Design review: a minibinder against a MerR family regulator

The target is a MerR family transcriptional regulator from Lactobacillales, and the sequence used may be one domain of it. Its binding site is a largely helical surface with an adjoining loop, combining hydrophobic side chains with both basic and acidic ones.

Target sequence: MKEKEFRRNMAVFPIGSVMKLTDLSARQIRYYEDQELIKPDRNEGNRRMYSLNDMDRLLEIKDYISEGYNIAAIKKNMLNVRRSPRKP

Starting binder, 71 residues: LEEQLRAIRKKIRIWTEFLFKLIAMKKEAEGDKDESADLAYEIRFMALAIKDLKEEYKEVFKELEEALANQ

In silico complex, binder last:
């Protein structure tokens, strides 16, 4: 069933929750949105709403930054990194 | 499969921490009915998502067991 995937993509979290859960500022979150690393939806009065998948991607971004990656490398890894043949 | 299991387990841990944070946030939002209602919905949604992850973990674990048994 695809109900699990649908739930993960439902935009239910306002930015205030996302900020507190991920420990990111609104400026950082909007910056990552501008980089197309996340794509929030607009709901209930045209406000930005975020999904679980959006928060997962924000945490992945934080992990990459903690490992020393710059934003260009992060975009490359998160946009289309698994097109290459798998390495043992 | 093993890498997939590891990723799922990490996500369960992280999302469980999110759930506890949301519960604490709801307690602090008692004076704001709109925020409290939003948080109640978020809490229920997160709990269901964690349940889905645990089911996914079991499914992937079963696939690993079957793959090993066929060797």

Every structure and outcome described here is a computed prediction, not an experimental result.

The binder's first helix lies against target L21, L52, M55 and L59 and reaches the acidic D56 and D63. Its second helix covers the target's M10, V12 and F13 loop and runs past the basic K4, R7 and R8. Each step edits the baseline, meaning the best design so far, and is compared with it. All edits are to the binder.

Step 1 is F18->Y + D52->I. Binder F18 rests on target L21, M55 and L59, while D52 lies against target K4 and forms a salt bridge with R7. Put simply, the pair is predicted to make the binder stick far less tightly, and the baseline stands. No reliable bound arrangement emerges, so there are no new contacts to read. Burying a hydroxyl and removing a salt bridge could both be costly.

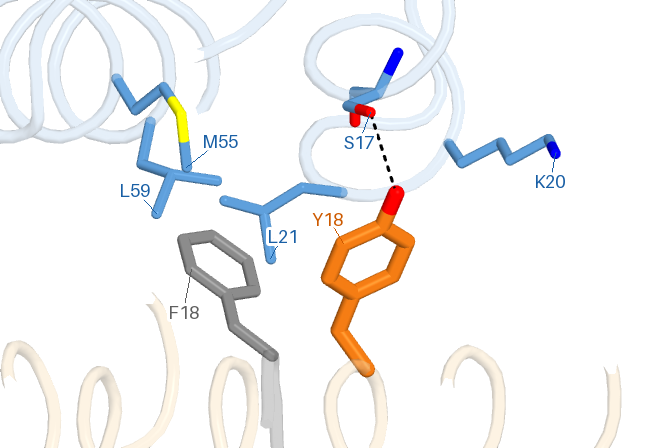
F18->Y near target S17, K20, L21, M55 and L59, with the old side chain gray, the new one orange and target residues blue. Dashes in these pictures mark polar contacts in a single prediction; the text goes by what most predictions agree on, which may be fewer bonds.

Step 2 is F18->V + F45->R. Binder F18 sits on the target's L21, M55 and L59 patch, and F45 spans target R7, M10, V12, F13 and L52. With these edits applied, predicted binding is reduced, and neither is kept. V18 reaches only target L21, while R45 retains target V12 and R7 but brings a positive charge close to the latter. Binder W15 also loses its hydrogen bond to target D56. Lost hydrophobic cover and repulsion probably outweigh the small packing gains elsewhere.

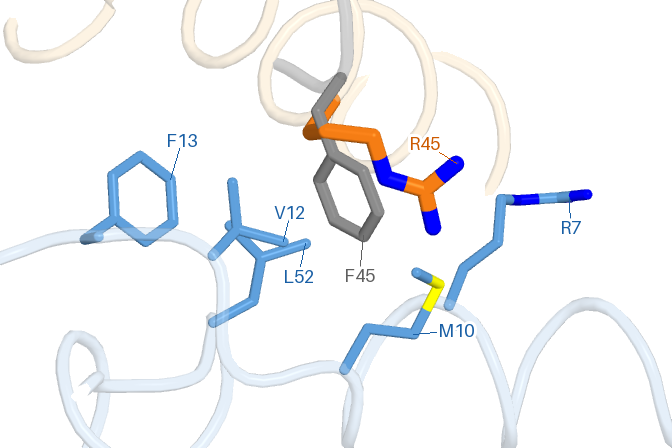
F45->R with target R7, M10, V12, F13 and L52.

Step 3 is L39->Y + D52->A. Binder L39 grazes target S17, and D52 engages target K4 and R7. Binding of this variant is expected to stay level with the baseline, which remains in place. Y39 makes a hydrogen bond to target K20, A52 gives up the salt bridge, and binder L48 comes off target R7. The gain may offset the losses, or none of them may matter much.

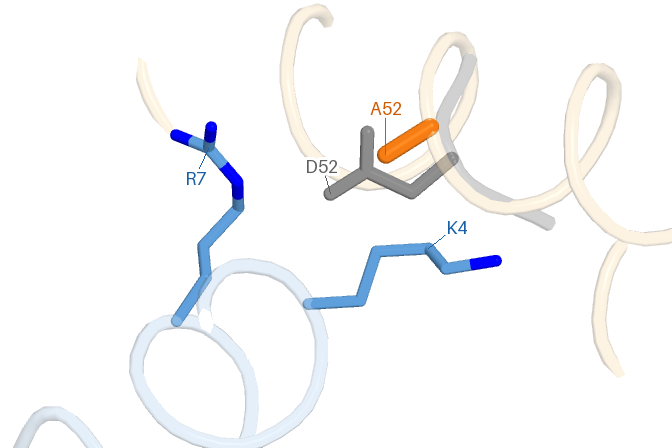
D52->A with target K4 and R7.

Step 4 is L39->I + L53->M. Both leucines are marginal, brushing target S17 and R8 respectively. The binder is predicted to stick about as tightly as before, and the edits are set aside. I39 has no lasting contact, while M53 settles against target R8. Such hydrophobic swaps at the rim seem to count for little.

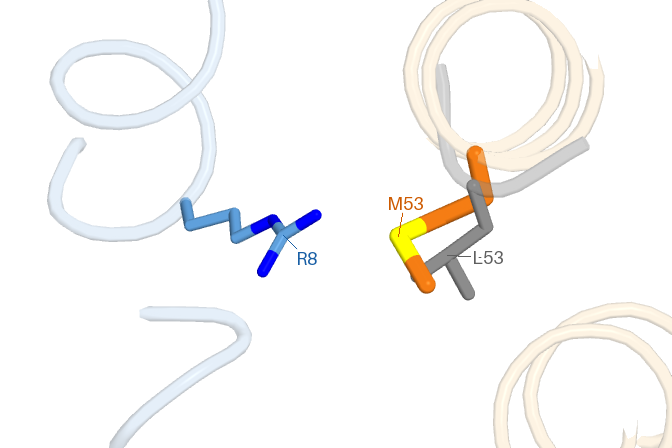
L53->M with target R8.

Step 5 is W15->Y + E42->Q. Binder W15 lies across target R8, L52 and D56 and hydrogen bonds to D56; E42 touches target F13 and hydrogen bonds to S17. With both applied, modelled binding is enhanced, and this becomes the baseline. Y15 keeps target L52 and the bond to D56, and Q42 repeats the glutamate's contacts. The contacts do not explain the gain, though a neutral amide may be easier to bury beside target F13 than a carboxylate.

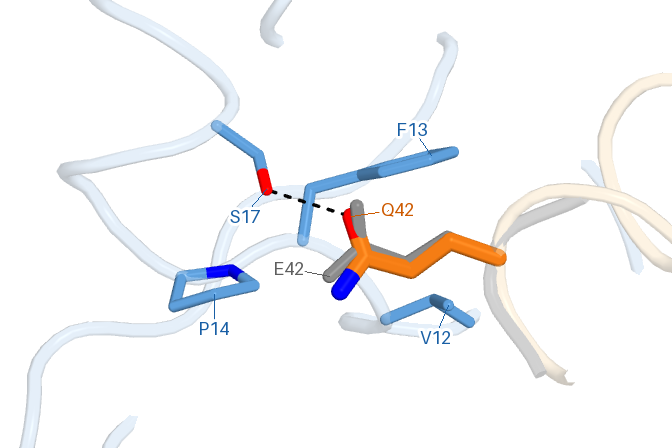
E42->Q with target V12, F13, P14 and S17.

Step 6 is L22->Q + L39->A. Binder L22 leans on target L21, and L39 skims target S17. Binding is expected to decrease relative to the baseline, so the pair is dropped. Q22 still meets target L21, and A39 has no stable partner. A polar amide is plausibly a poorer neighbour for that leucine, although the alanine may contribute too.

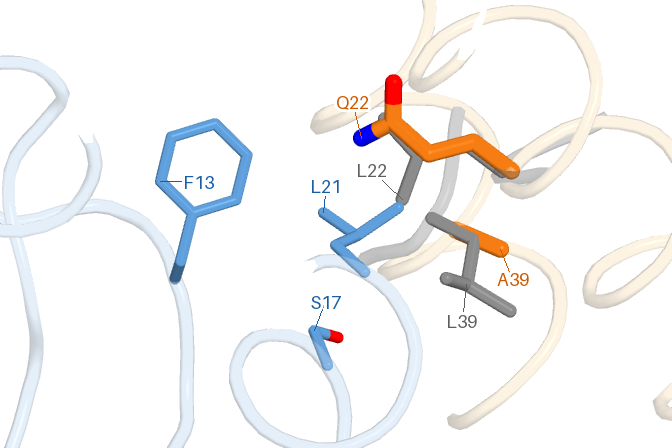
L22->Q + L39->A with target F13, S17 and L21.

Step 7 is M46->L + L48->F. Binder M46 contacts target F13 and L52, and L48 lies along target R7. In short, the predicted grip is much the same, and the baseline holds. L46 only grazes target L52, while F48 stays against target R7. Either the methionine's packing is dispensable or the larger ring makes up for it.

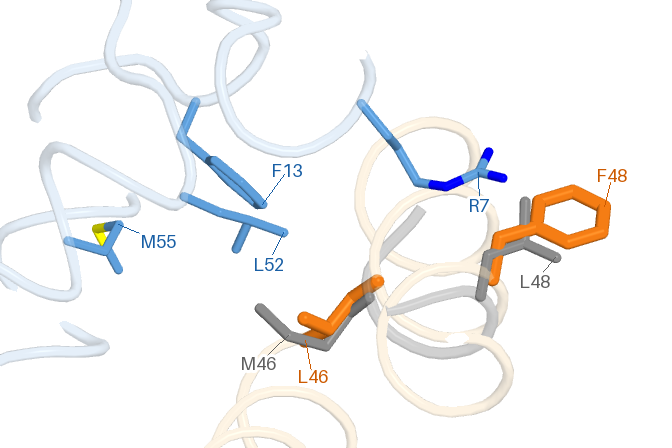
M46->L + L48->F with target R7, F13, L52 and M55.

Step 8 is K10->A + L39->F. Binder K10 forms a salt bridge with target D63, and L39 is at the fringe of target S17. With these in place, computed binding is maintained, and the baseline is unchanged. A10 loses the bridge, F39 remains marginal, and binder M25 shifts from target S17 to L21. The bridge appears to add little, as is common for ion pairs exposed to water.

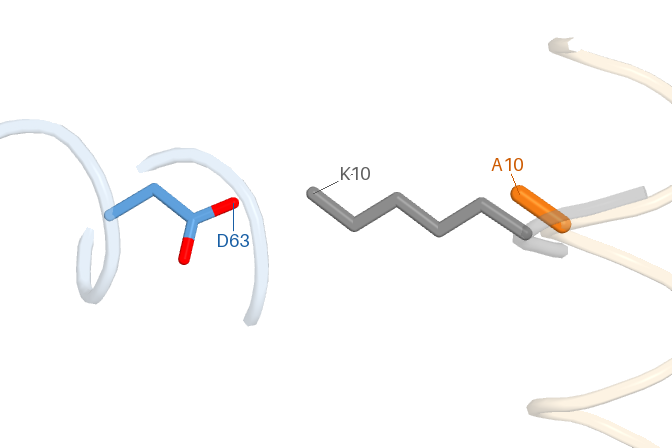
K10->A with target D63.

Step 9 is F18->Y + M46->F. Binder F18 covers target L21, M55 and L59, and M46 meets target F13 and L52. Binding is expected to fall below the baseline, and neither edit is retained. Both new rings keep the old partners, and F46 adds target L21, so lost contacts are not the explanation. Crowding or an unpaired hydroxyl could be. Y18 also appears in step 1, which casts suspicion on it without isolating it.

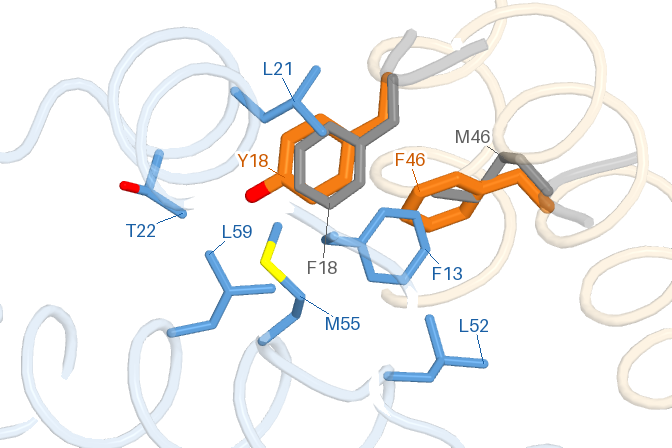
F18->Y + M46->F with target F13, L21, T22, L52, M55 and L59.

Step 10 is I14->R + L48->E. Binder I14 just reaches target L59, and L48 rests on target R7. The binder is predicted to hold on about as well as before, so the baseline stays. R14 lies against target L59 and forms a salt bridge with D63; E48 touches target R7 without forming one. The cost of drawing charges out of water may cancel the added contacts.

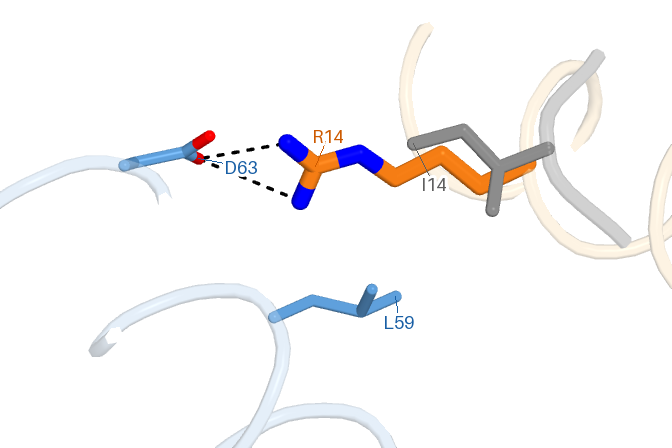
I14->R with target L59 and D63.

Step 11 is Y15->H + F18->M. Binder Y15 touches target L52 and hydrogen bonds to D56, while F18 occupies the target's L21, M55 and L59 patch. With the pair applied, predicted binding is about the same, and it is not adopted. M18 covers the same patch, H15 only brushes target R8, L52 and D56, and binder K21 loses a hydrogen bond to the backbone of target L21. Methionine seems an adequate hydrophobic substitute, but the contacts leave unclear why the losses are tolerated.

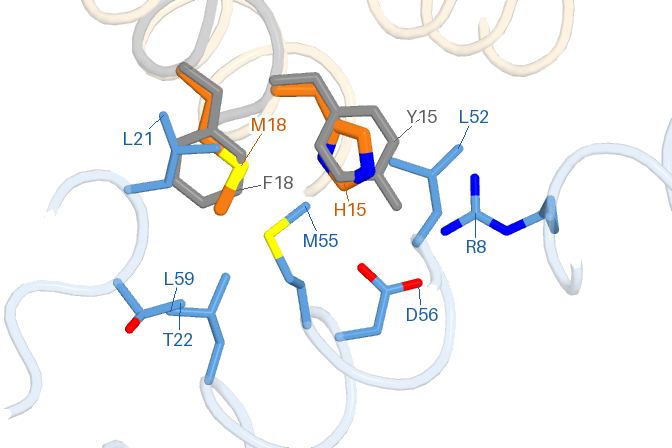
Y15->H + F18->M with target R8, L21, T22, L52, M55, D56 and L59.

Step 12 is F18->W + F45->H. Binder F18 contacts target L21, M55 and L59, and F45 contacts target R7, M10, V12, F13 and L52. Binding is expected to increase, and the variant becomes the baseline. Each new ring keeps those partners and adds a hydrogen bond to the target backbone, W18 at target L21 and H45 at target R7. Binder I14 now meets target L59, while binder K21 loses its backbone bond. Rings that pack and also offer an NH group probably suit these spots, though the credit cannot be divided.

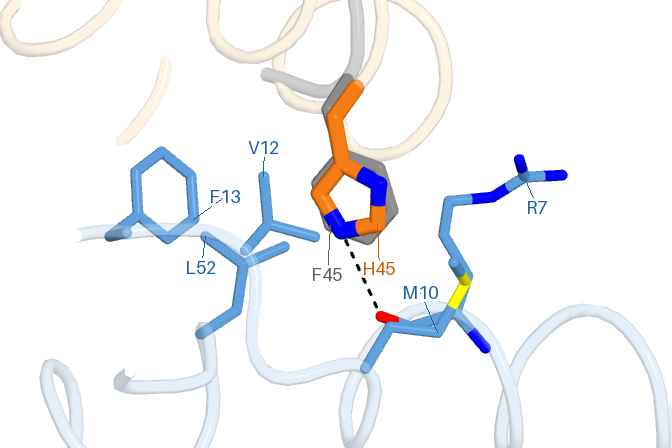
F45->H with target R7, M10, V12, F13 and L52.

Step 13 is L48->Q + A49->N. Binder L48 lies along target R7, and A49 scarcely reaches target R7 and L52. Put simply, the binder is predicted to stick more tightly, and both edits join the baseline. Q48 stays on target R7, and N49 fills out toward target L52. Binder W18 gains target L52 and E55 gains target K4, while H45 gives up packing against target R7 and L52. Polar side chains may suit this basic edge, or the pair may allow a better overall seating.

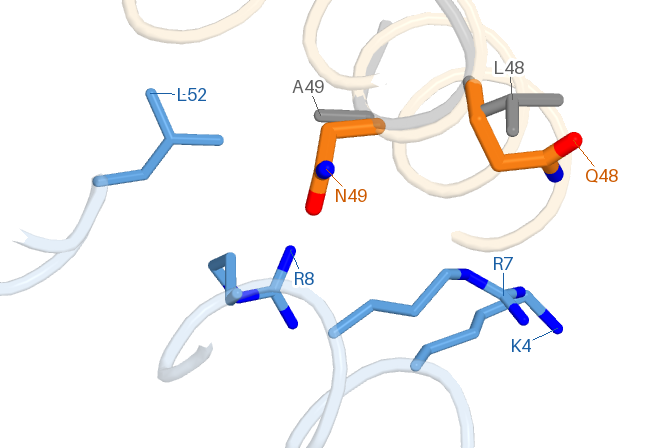
L48->Q + A49->N with target K4, R7, R8 and L52.

Step 14 is E3->A + K11->R. Binder E3 has no consistent target partner; K11 forms a salt bridge with target D56, close to the positive charge of target R8. With both applied, modelled binding is maintained, and the baseline stands. A3 remains out of contact. R11 keeps the bridge and hydrogen bonds to target N53, but sits near target R86 as well as R8, so attraction and repulsion may balance.

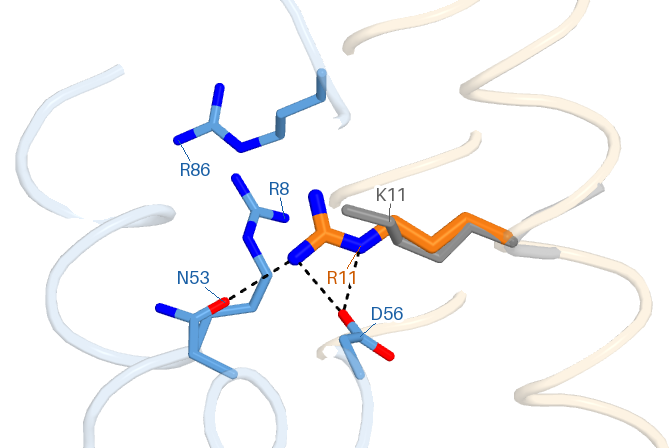
K11->R with target R8, N53, D56 and R86.

Step 15 is W18->I + Q42->Y. Binder W18 covers target L21, L52, M55 and L59 and bonds to the L21 backbone; Q42 touches target F13 and bonds to S17. Binding is expected to drop far below the baseline, and the pair is discarded. I18 reaches only target L21, Y42 lies on target F13 and P14, and both hydrogen bonds vanish. Binder I14, Y15 and M25 also lose packing, and new salt bridges to target D63 and D23 do not rescue the design. As with valine, a short branched residue at 18 probably underfills the patch, though Y42 may share the blame.

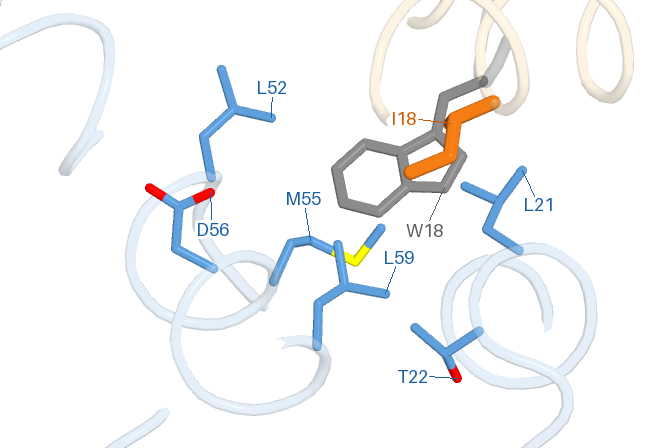
W18->I with target L21, T22, L52, M55, D56 and L59.

Step 16 is Y15->S + D52->S. Binder Y15 rests on target L52 and D56, bonding to the latter, and D52 touches target K4 and pairs with R7. The binder is predicted to stick less tightly, so the baseline is kept. S15 has no lasting contact and S52 only glancing ones. The salt bridges from binder K11 to target D56 and binder E55 to target K4 also go. These losses seem to outweigh restored H45 packing and a new bond from N49 to target R8.

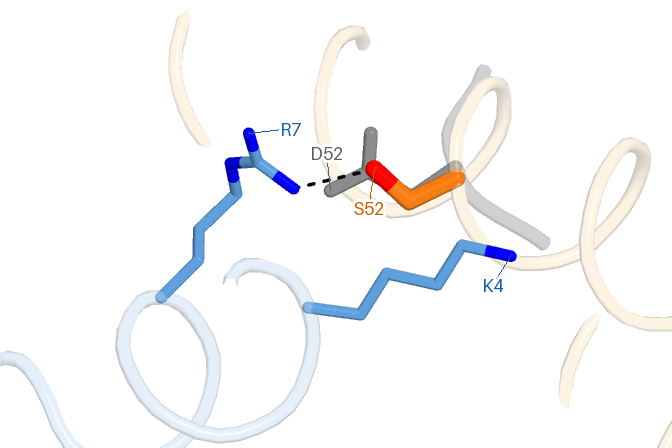
D52->S with target K4 and R7.

Step 17 is Q42->E + Q48->L, which restores the starting residues at both positions. Binder Q42 contacts target F13 and S17, and Q48 lies on target R7. With these applied, predicted binding is reduced, and the glutamines stay. E42 makes the same contacts as Q42, whereas L48 now only grazes target R7. This suggests that at least one glutamine helps, without showing which.

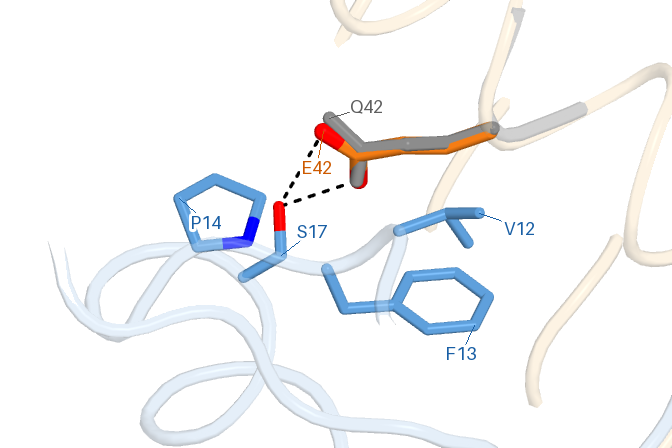
Q42->E with target V12, F13, P14 and S17.

Step 18 is Y15->M + M25->R. Binder Y15 meets target L52 and hydrogen bonds to D56, and M25 rests against target S17 and K20. Binding is expected to decrease relative to the baseline, which is retained. M15 keeps target L52 but loses D56, and R25 leaves target S17 while placing its charge beside K20. The missing bond and the repulsion are both plausible causes.

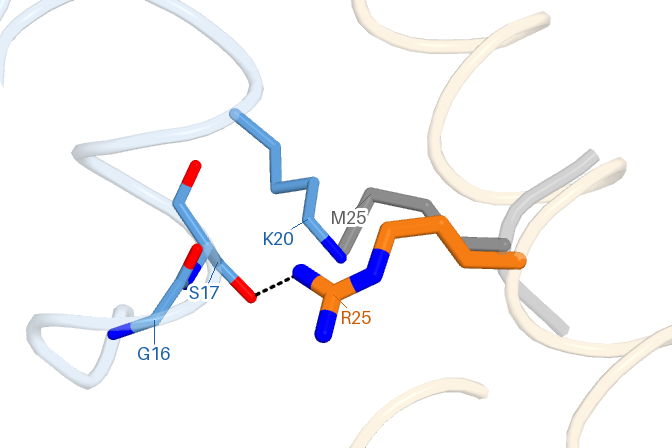
M25->R with target G16, S17 and K20.

The best design overall is the one from step 13, carrying W15->Y + F18->W + E42->Q + F45->H + L48->Q + A49->N. It is predicted to bind far better than the start, and its interface is modelled with confidence.

Final binder: LEEQLRAIRKKIRIYTEWLFKLIAMKKEAEGDKDESADLAYQIRHMAQNIKDLKEEYKEVFKELEEALANQ

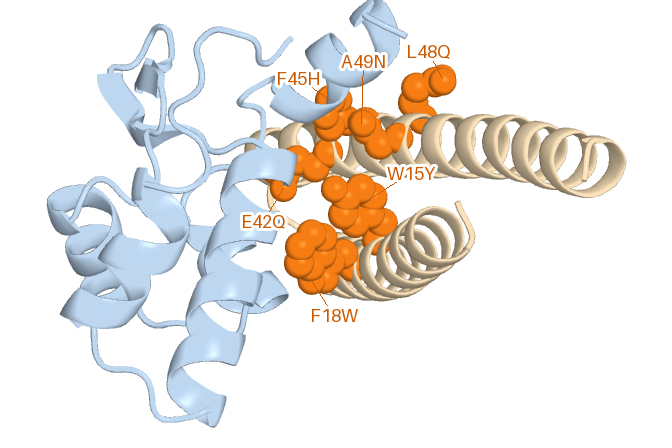
The final complex, with the target pale blue, the binder pale orange and the side chains that differ from the start as orange spheres.

The predictions favor an interface carried by binder positions 18 and 45. Position 18 needs a hydrophobic side chain long enough to cover target L21, M55 and L59, and position 45 suits a ring over target M10, V12 and F13. Tryptophan and histidine together do best, each also bonding to the target backbone. Around them, the favored design has tyrosine at 15 facing target D56, nonpolar residues at 22 and 25, and neutral amides at 42, 48 and 49. Acidic residues at 52, 55 and 56 complement the target's basic edge, while positions 3, 10 and 39 appear comparatively permissive.

The predictions disfavor variants with valine, isoleucine or tyrosine at 18, arginine at 25 or 45 beside the target's positive charges, glutamine at 22, or serines at both 15 and 52. Extra peripheral salt bridges bring no evident predicted benefit. Because every step pairs its edits, these preferences for individual positions remain inferences.